The site on holo-[acyl-carrier-protein] synthase from Azoarcus sp. posed a problem of mixed chemistry. Its helices, strand and loops placed nonpolar side chains among arginines and carboxylates, so a binder had to cover greasy surface without burying a charge unpartnered. The binder was a 124-residue nanobody. All structures and outcomes described here were computed from models of the interface, not measured.

Target sequence: MIHGIGTDIVHIARIRTSLERHGERFAERILAESEREAWRASRDPARFLAKRFAAKEAFGKALGTGVAVPATLHAVAVDHDALGKPLYRYGDGLQTYLDDRRLNAHLSLTDENDYVVAFAVIETR

Starting nanobody: QVQLVESGGGLVQPGGSLRLSCAASGFDLFDYVMAWFRQAPGKEREGVSWLQTFIDRATYVDSVKDRFTISRHNANNTVYLQMNMLKPEDTAIYYCAAFSSDTGSYKAEAADYWGQGTQVTVSS

Residues were numbered sequentially along each chain, not by an antibody scheme. Every swap was made in the best nanobody so far, called the template.

The first variant combined R57→N in CDR2 with Y106→D in CDR3. Binder R57 had formed a salt bridge with target D8, rested on F53 and lain near the like-charged K61, while binder Y106 had grazed target V67. Predicted binding showed rough parity with the template, which was kept. N57 only brushed target R14 and D106 had no stable partner, but binder F54 gained target F53, and binder D102 paired with target R29 and met V67. These gains may have offset the lost salt bridge.

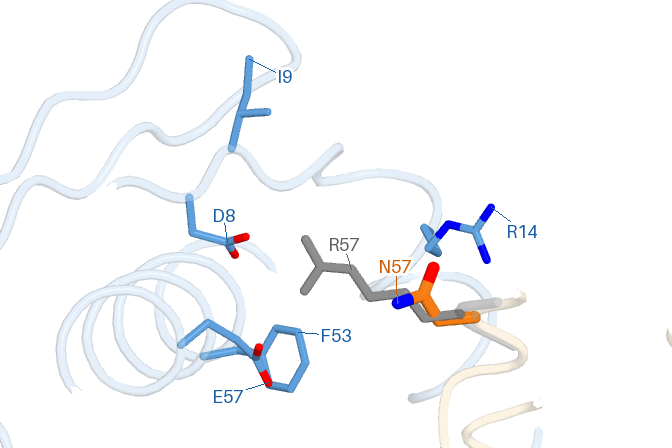
R57→N near target D8, R14 and F53, with the old side chain gray, the new one orange and target residues blue. Throughout, dashed lines are the polar contacts of just the one model drawn; the description keeps to bonds found in a majority of the models.

The next variant carried F30→Y in CDR1 and R57→H. Binder F30 had lain against target H22, R25 and R29, with a backbone hydrogen bond to R29, and binder R57 had paired with target D8. The swaps were predicted to be detrimental to binding and were dropped. The model could not place this variant reliably, leaving no contacts to show which swap was responsible.

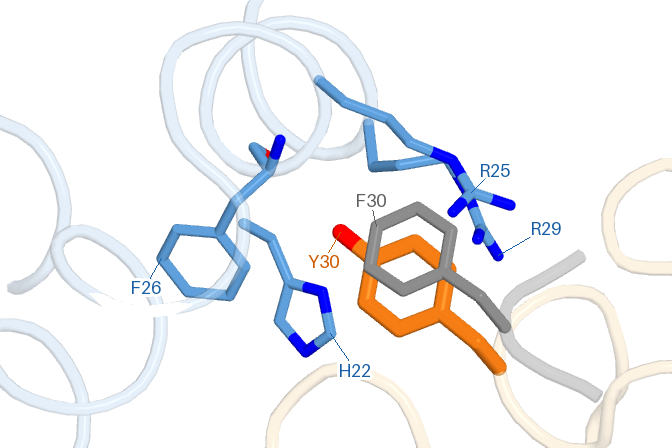
F30→Y beside target H22, R25, F26 and R29.

S105→T and A108→P were then made in CDR3, where S105 had skimmed target A68 and A108 had held no lasting contact. The modelled complex was likely tighter than with the template, and this variant became the new template. Neither new residue engaged the target steadily. Binder R57 no longer lay near target K61, and binder F30 lost its backbone hydrogen bond. Relief of charge repulsion or a loop stiffened by proline might have helped, but the swaps were not tested apart.

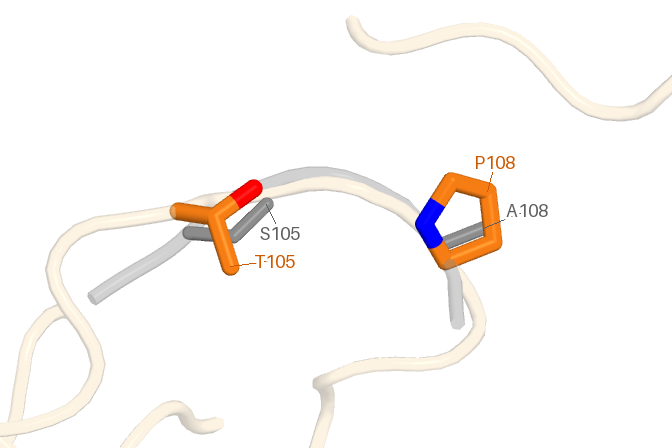
S105→T and A108→P, with the old binder laid onto the new pose and no target residue near enough to draw.

F54→L and R57→G both altered CDR2. Binder F54 had nestled among target F26, R29, I30 and F53, with a backbone hydrogen bond to S18, and binder R57 had bonded to target D8 and the backbone of I9. Computed binding showed a large loss relative to the template, and no trustworthy pose emerged. Leucine may have underfilled the space left by the ring, or glycine may have made the loop too flexible.

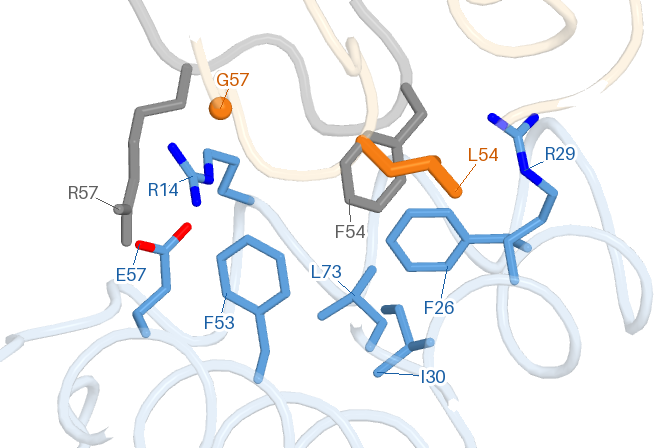
F54→L and R57→G amid target F26, R29, I30, F53 and E57.

Q52→M in CDR2 was paired with A111→V in CDR3. Binder Q52 had made only glancing contact with target F53 and E57, and A111 had no regular partner. The pair was predicted to be beneficial for binding, and both swaps entered the template. M52 settled against target V67, while V111 remained unengaged. Binder F30 gained target F26 and recovered its backbone hydrogen bond, and binder F54 reached target L73. Meanwhile, binder I55 and D56 let go of target R14, and D56 lost a salt bridge to target R21. Better nonpolar packing plausibly outweighed these losses, although an indirect role for V111 remained possible.

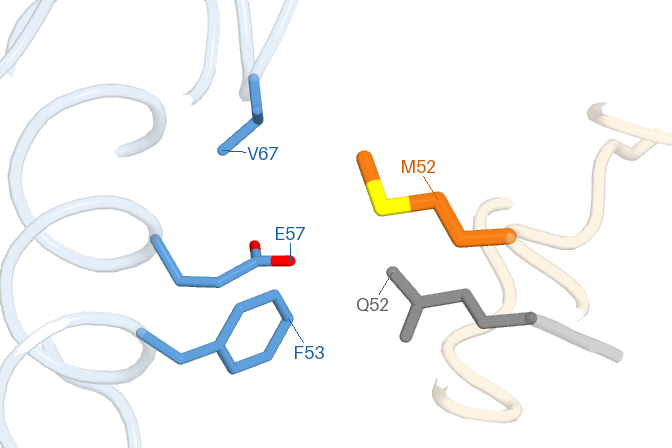
Q52→M near target F53, E57 and V67.

Another variant joined D28→L in CDR1 to G104→S in CDR3. Binder D28 had lightly touched target R25, and binder G104 had shared a backbone-to-backbone hydrogen bond with target V69. The predicted complex was likely looser than with the template. L28 found no stable contact, and the backbone of S104 bonded to target V67 instead of V69. Binder T103 replaced Y106 against target A68. Either this shift along the target loop or the removal of a negative charge near R25 could have accounted for the decline.

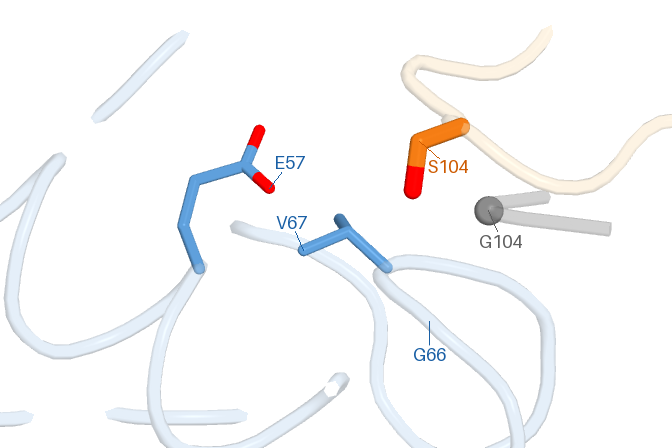
G104→S near target E57, G66 and V67, with the old binder laid onto the new pose.

M52→F was combined with S101→D in CDR3. Binder M52 had leaned on target V67, and binder S101 had just reached target R29. Predicted binding fell far below that of the template. D101 packed against R29 and formed a salt bridge with it, but F52 scarcely met V67. A rigid ring may have fitted poorly where flexible methionine had lain, and the new salt bridge may not have repaid the cost of stripping water from its charges.

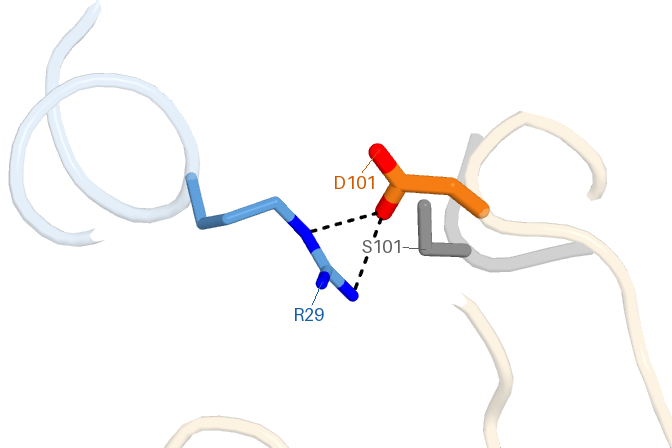
S101→D beside target R29.

V33→I in CDR1 accompanied the reversion M52→Q. Binder V33 had made no persistent contact, whereas M52 had covered target V67. The combination was computed to be detrimental to binding. I33 likewise had no steady partner, and Q52 hydrogen-bonded to target E57. Binder F30, F54 and G104 lost target F26, L73 and V69, respectively, and binder R72 approached the like-charged target R21. This suggested that nonpolar packing served position 52 better than a hydrogen bond, though V33→I may have contributed.

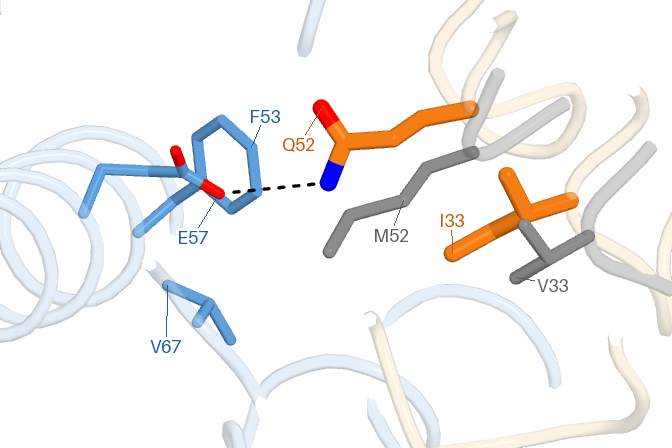
M52→Q and V33→I, shown with target F53, E57 and V67.

I55→E and S101→R each introduced a charge. Binder I55, in CDR2, had sat among target I15, F26 and F53, and binder S101 had grazed target R29. The complex was expected to be far looser than with the template, and its arrangement could not be modelled with confidence. A carboxylate among nonpolar side chains and an arginine beside another arginine were both plausible causes.

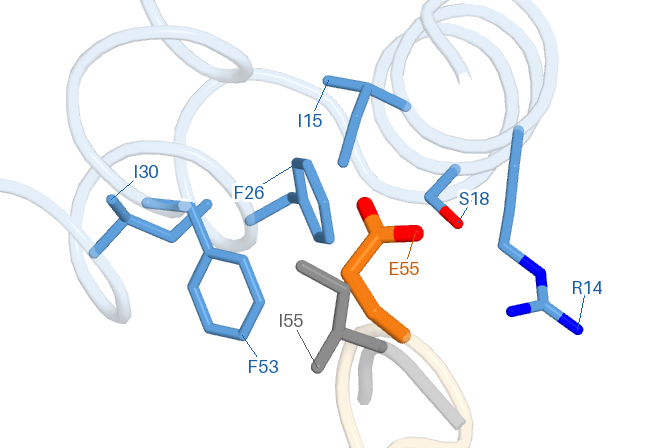
I55→E among target I15, F26, I30 and F53, with the variant laid onto the earlier design's pose.

R57→Y was made alone. In this template, binder R57 had formed salt bridges with target D8 and E57 and rested on F53. The binding prediction was about level with the template, so arginine stayed. Y57 lay against target F53 and E57 and hydrogen-bonded to the latter. Ring packing and a neutral hydrogen bond apparently stood in for the salt bridges, implying that this position did not require a positive charge.

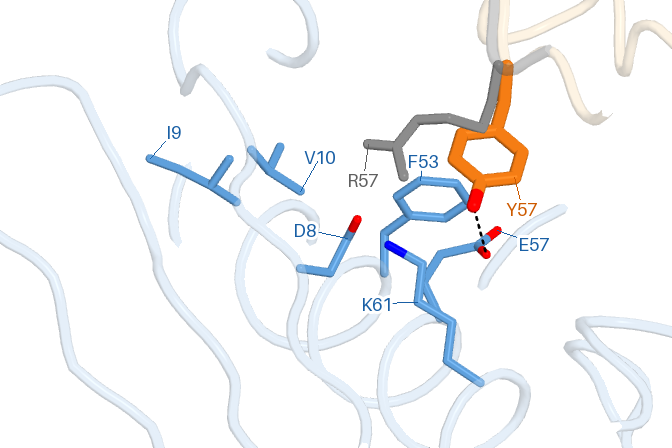
R57→Y near target D8, F53, E57 and K61.

F30→G and D31→L changed neighbors in CDR1. Binder F30 had contacted target H22, R25 and F26, with its backbone bonded to R29, and binder D31 had formed a salt bridge with target R25. The swaps were predicted to be severely detrimental to binding, and no dependable pose was found. Removing the ring and the carboxylate together probably cost CDR1 its hold on this helical surface, though their shares could not be separated.

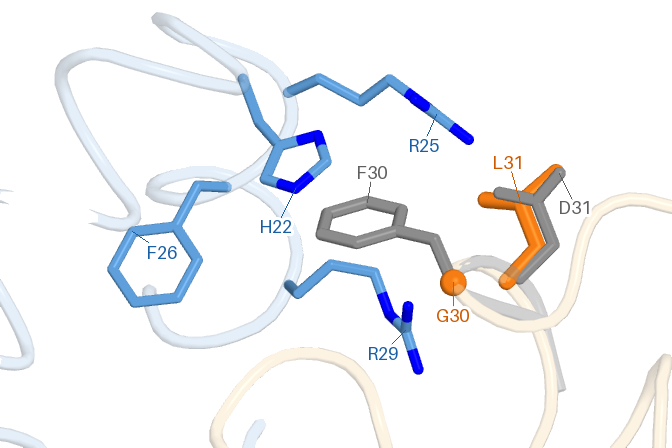
F30→G and D31→L beside target H22, R25, F26 and R29, with the variant laid onto the earlier design's pose.

M52→G came with Y106→W. Binder M52 and Y106 had rested on target V67 and A68, respectively. The computed complex was likely much looser than with the template, and the nanobody's placement was uncertain. Glycine offered no side chain to cover V67, and tryptophan may have been too bulky beside the same target loop.

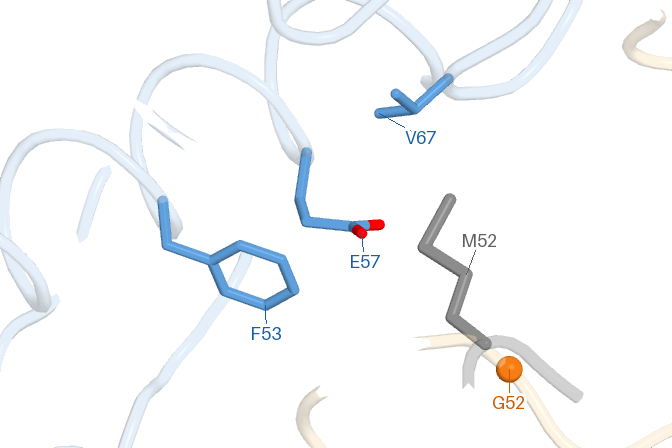
M52→G near target F53, E57 and V67.

F54→R was paired with the reversion T105→S. Binder F54 had been surrounded by target F26, R29, I30 and L73, while binder T105 had only brushed target V69. Modelled binding showed a large loss against the template, with no credible pose. The likelier cause was a positive charge entering a largely nonpolar patch beside R29, although that swap was not isolated.

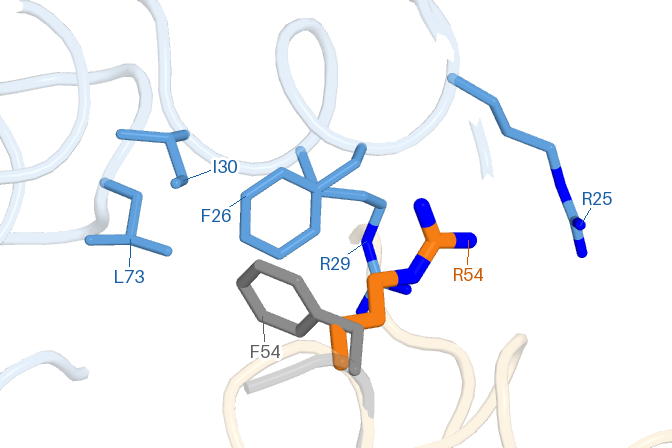
F54→R among target F26, R29, I30 and L73, with the variant laid onto the earlier design's pose.

F30→L and I55→P kept both positions nonpolar. Binder F30 had lain against target H22, R25 and F26, and binder I55 against target I15, F26 and F53. The pair was predicted to be strongly detrimental to binding, and again the model settled on no reliable pose. Nonpolar character alone seemed insufficient, perhaps because leucine lacked the flat ring or because proline distorted the CDR2 backbone.

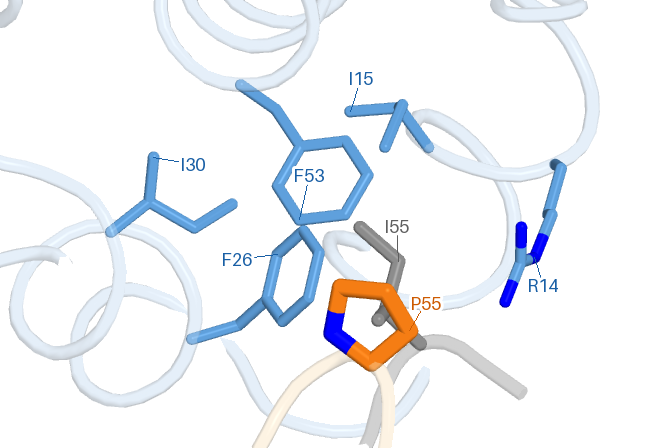
I55→P near target R14, I15, F26, I30 and F53.

A110→G removed a methyl group from a CDR3 residue that had no sustained contact with the target. The predicted complex was likely far tighter than with the template, and the swap was adopted. G110 made no steady contact either, but binder Y106 now lay against target G66 and hydrogen-bonded to the backbone of V67, and binder M52 gained target F53. Binder F30 lost target F26 and its backbone bond to R29. The effect appeared indirect, with glycine perhaps freeing CDR3 to settle against the target loop.

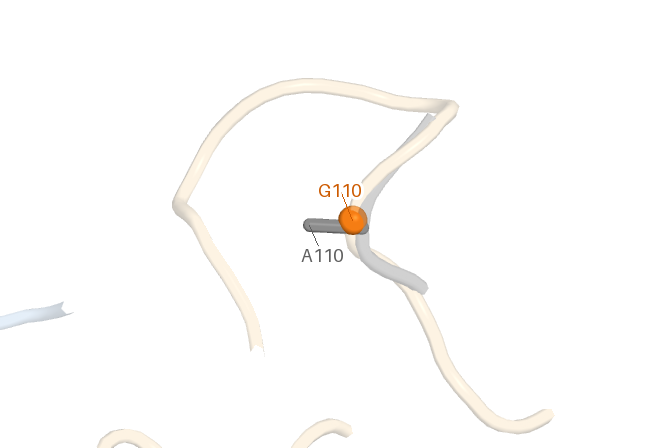
A110→G, with the old binder laid onto the new pose and no target residue near enough to draw.

This variant was the best overall, carrying Q52→M, S105→T, A108→P, A110→G and A111→V. Its predicted binding was far better than that of the starting nanobody, and its interface was modelled with confidence.

Final nanobody: QVQLVESGGGLVQPGGSLRLSCAASGFDLFDYVMAWFRQAPGKEREGVSWLMTFIDRATYVDSVKDRFTISRHNANNTVYLQMNMLKPEDTAIYYCAAFSSDTGTYKPEGVDYWGQGTQVTVSS

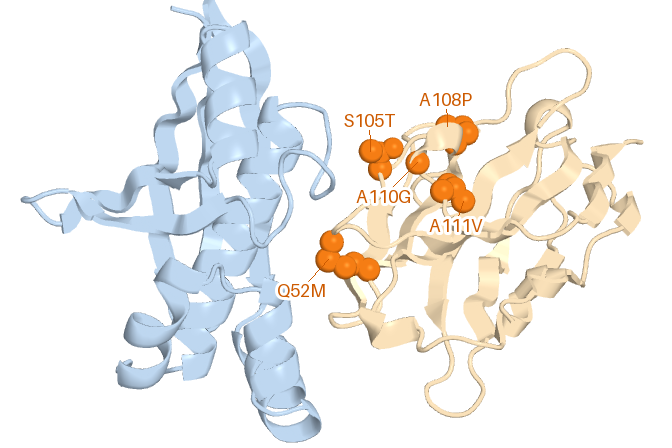
The whole final complex, with the target pale blue, the binder pale orange and side chains that differ from the start as orange spheres.

Overall, the predictions favored a nonpolar center in CDR2: an aromatic F54 against target F26, R29, I30, F53 and L73, a branched I55 against target I15, F26 and F53, and a flexible M52 spanning target F53 and V67. In CDR1, they favored the F30 ring against target H22, R25 and R29, flanked by acidic binder D28 and D31 paired with target R25. Binder position 57 was more permissive, accepting arginine, tyrosine or, in a double swap, asparagine. In CDR3, the favored design had G104 and Y106 hydrogen-bonded to the backbone of the target loop, supported by a glycine at position 110 that itself had no steady contact.

The predictions disfavored variants that put a charge at binder position 54 or 55, shrank the side chain at 30 or 54, placed proline at 55, replaced M52 or G104, charged position 101, or removed the CDR1 acids. These warnings came from paired swaps and so were less certain for any one position. A new salt bridge or hydrogen bond did not ensure better predicted binding, and every gain came with binder F30, F54 and I55 intact and included a CDR3 swap outside the direct contacts.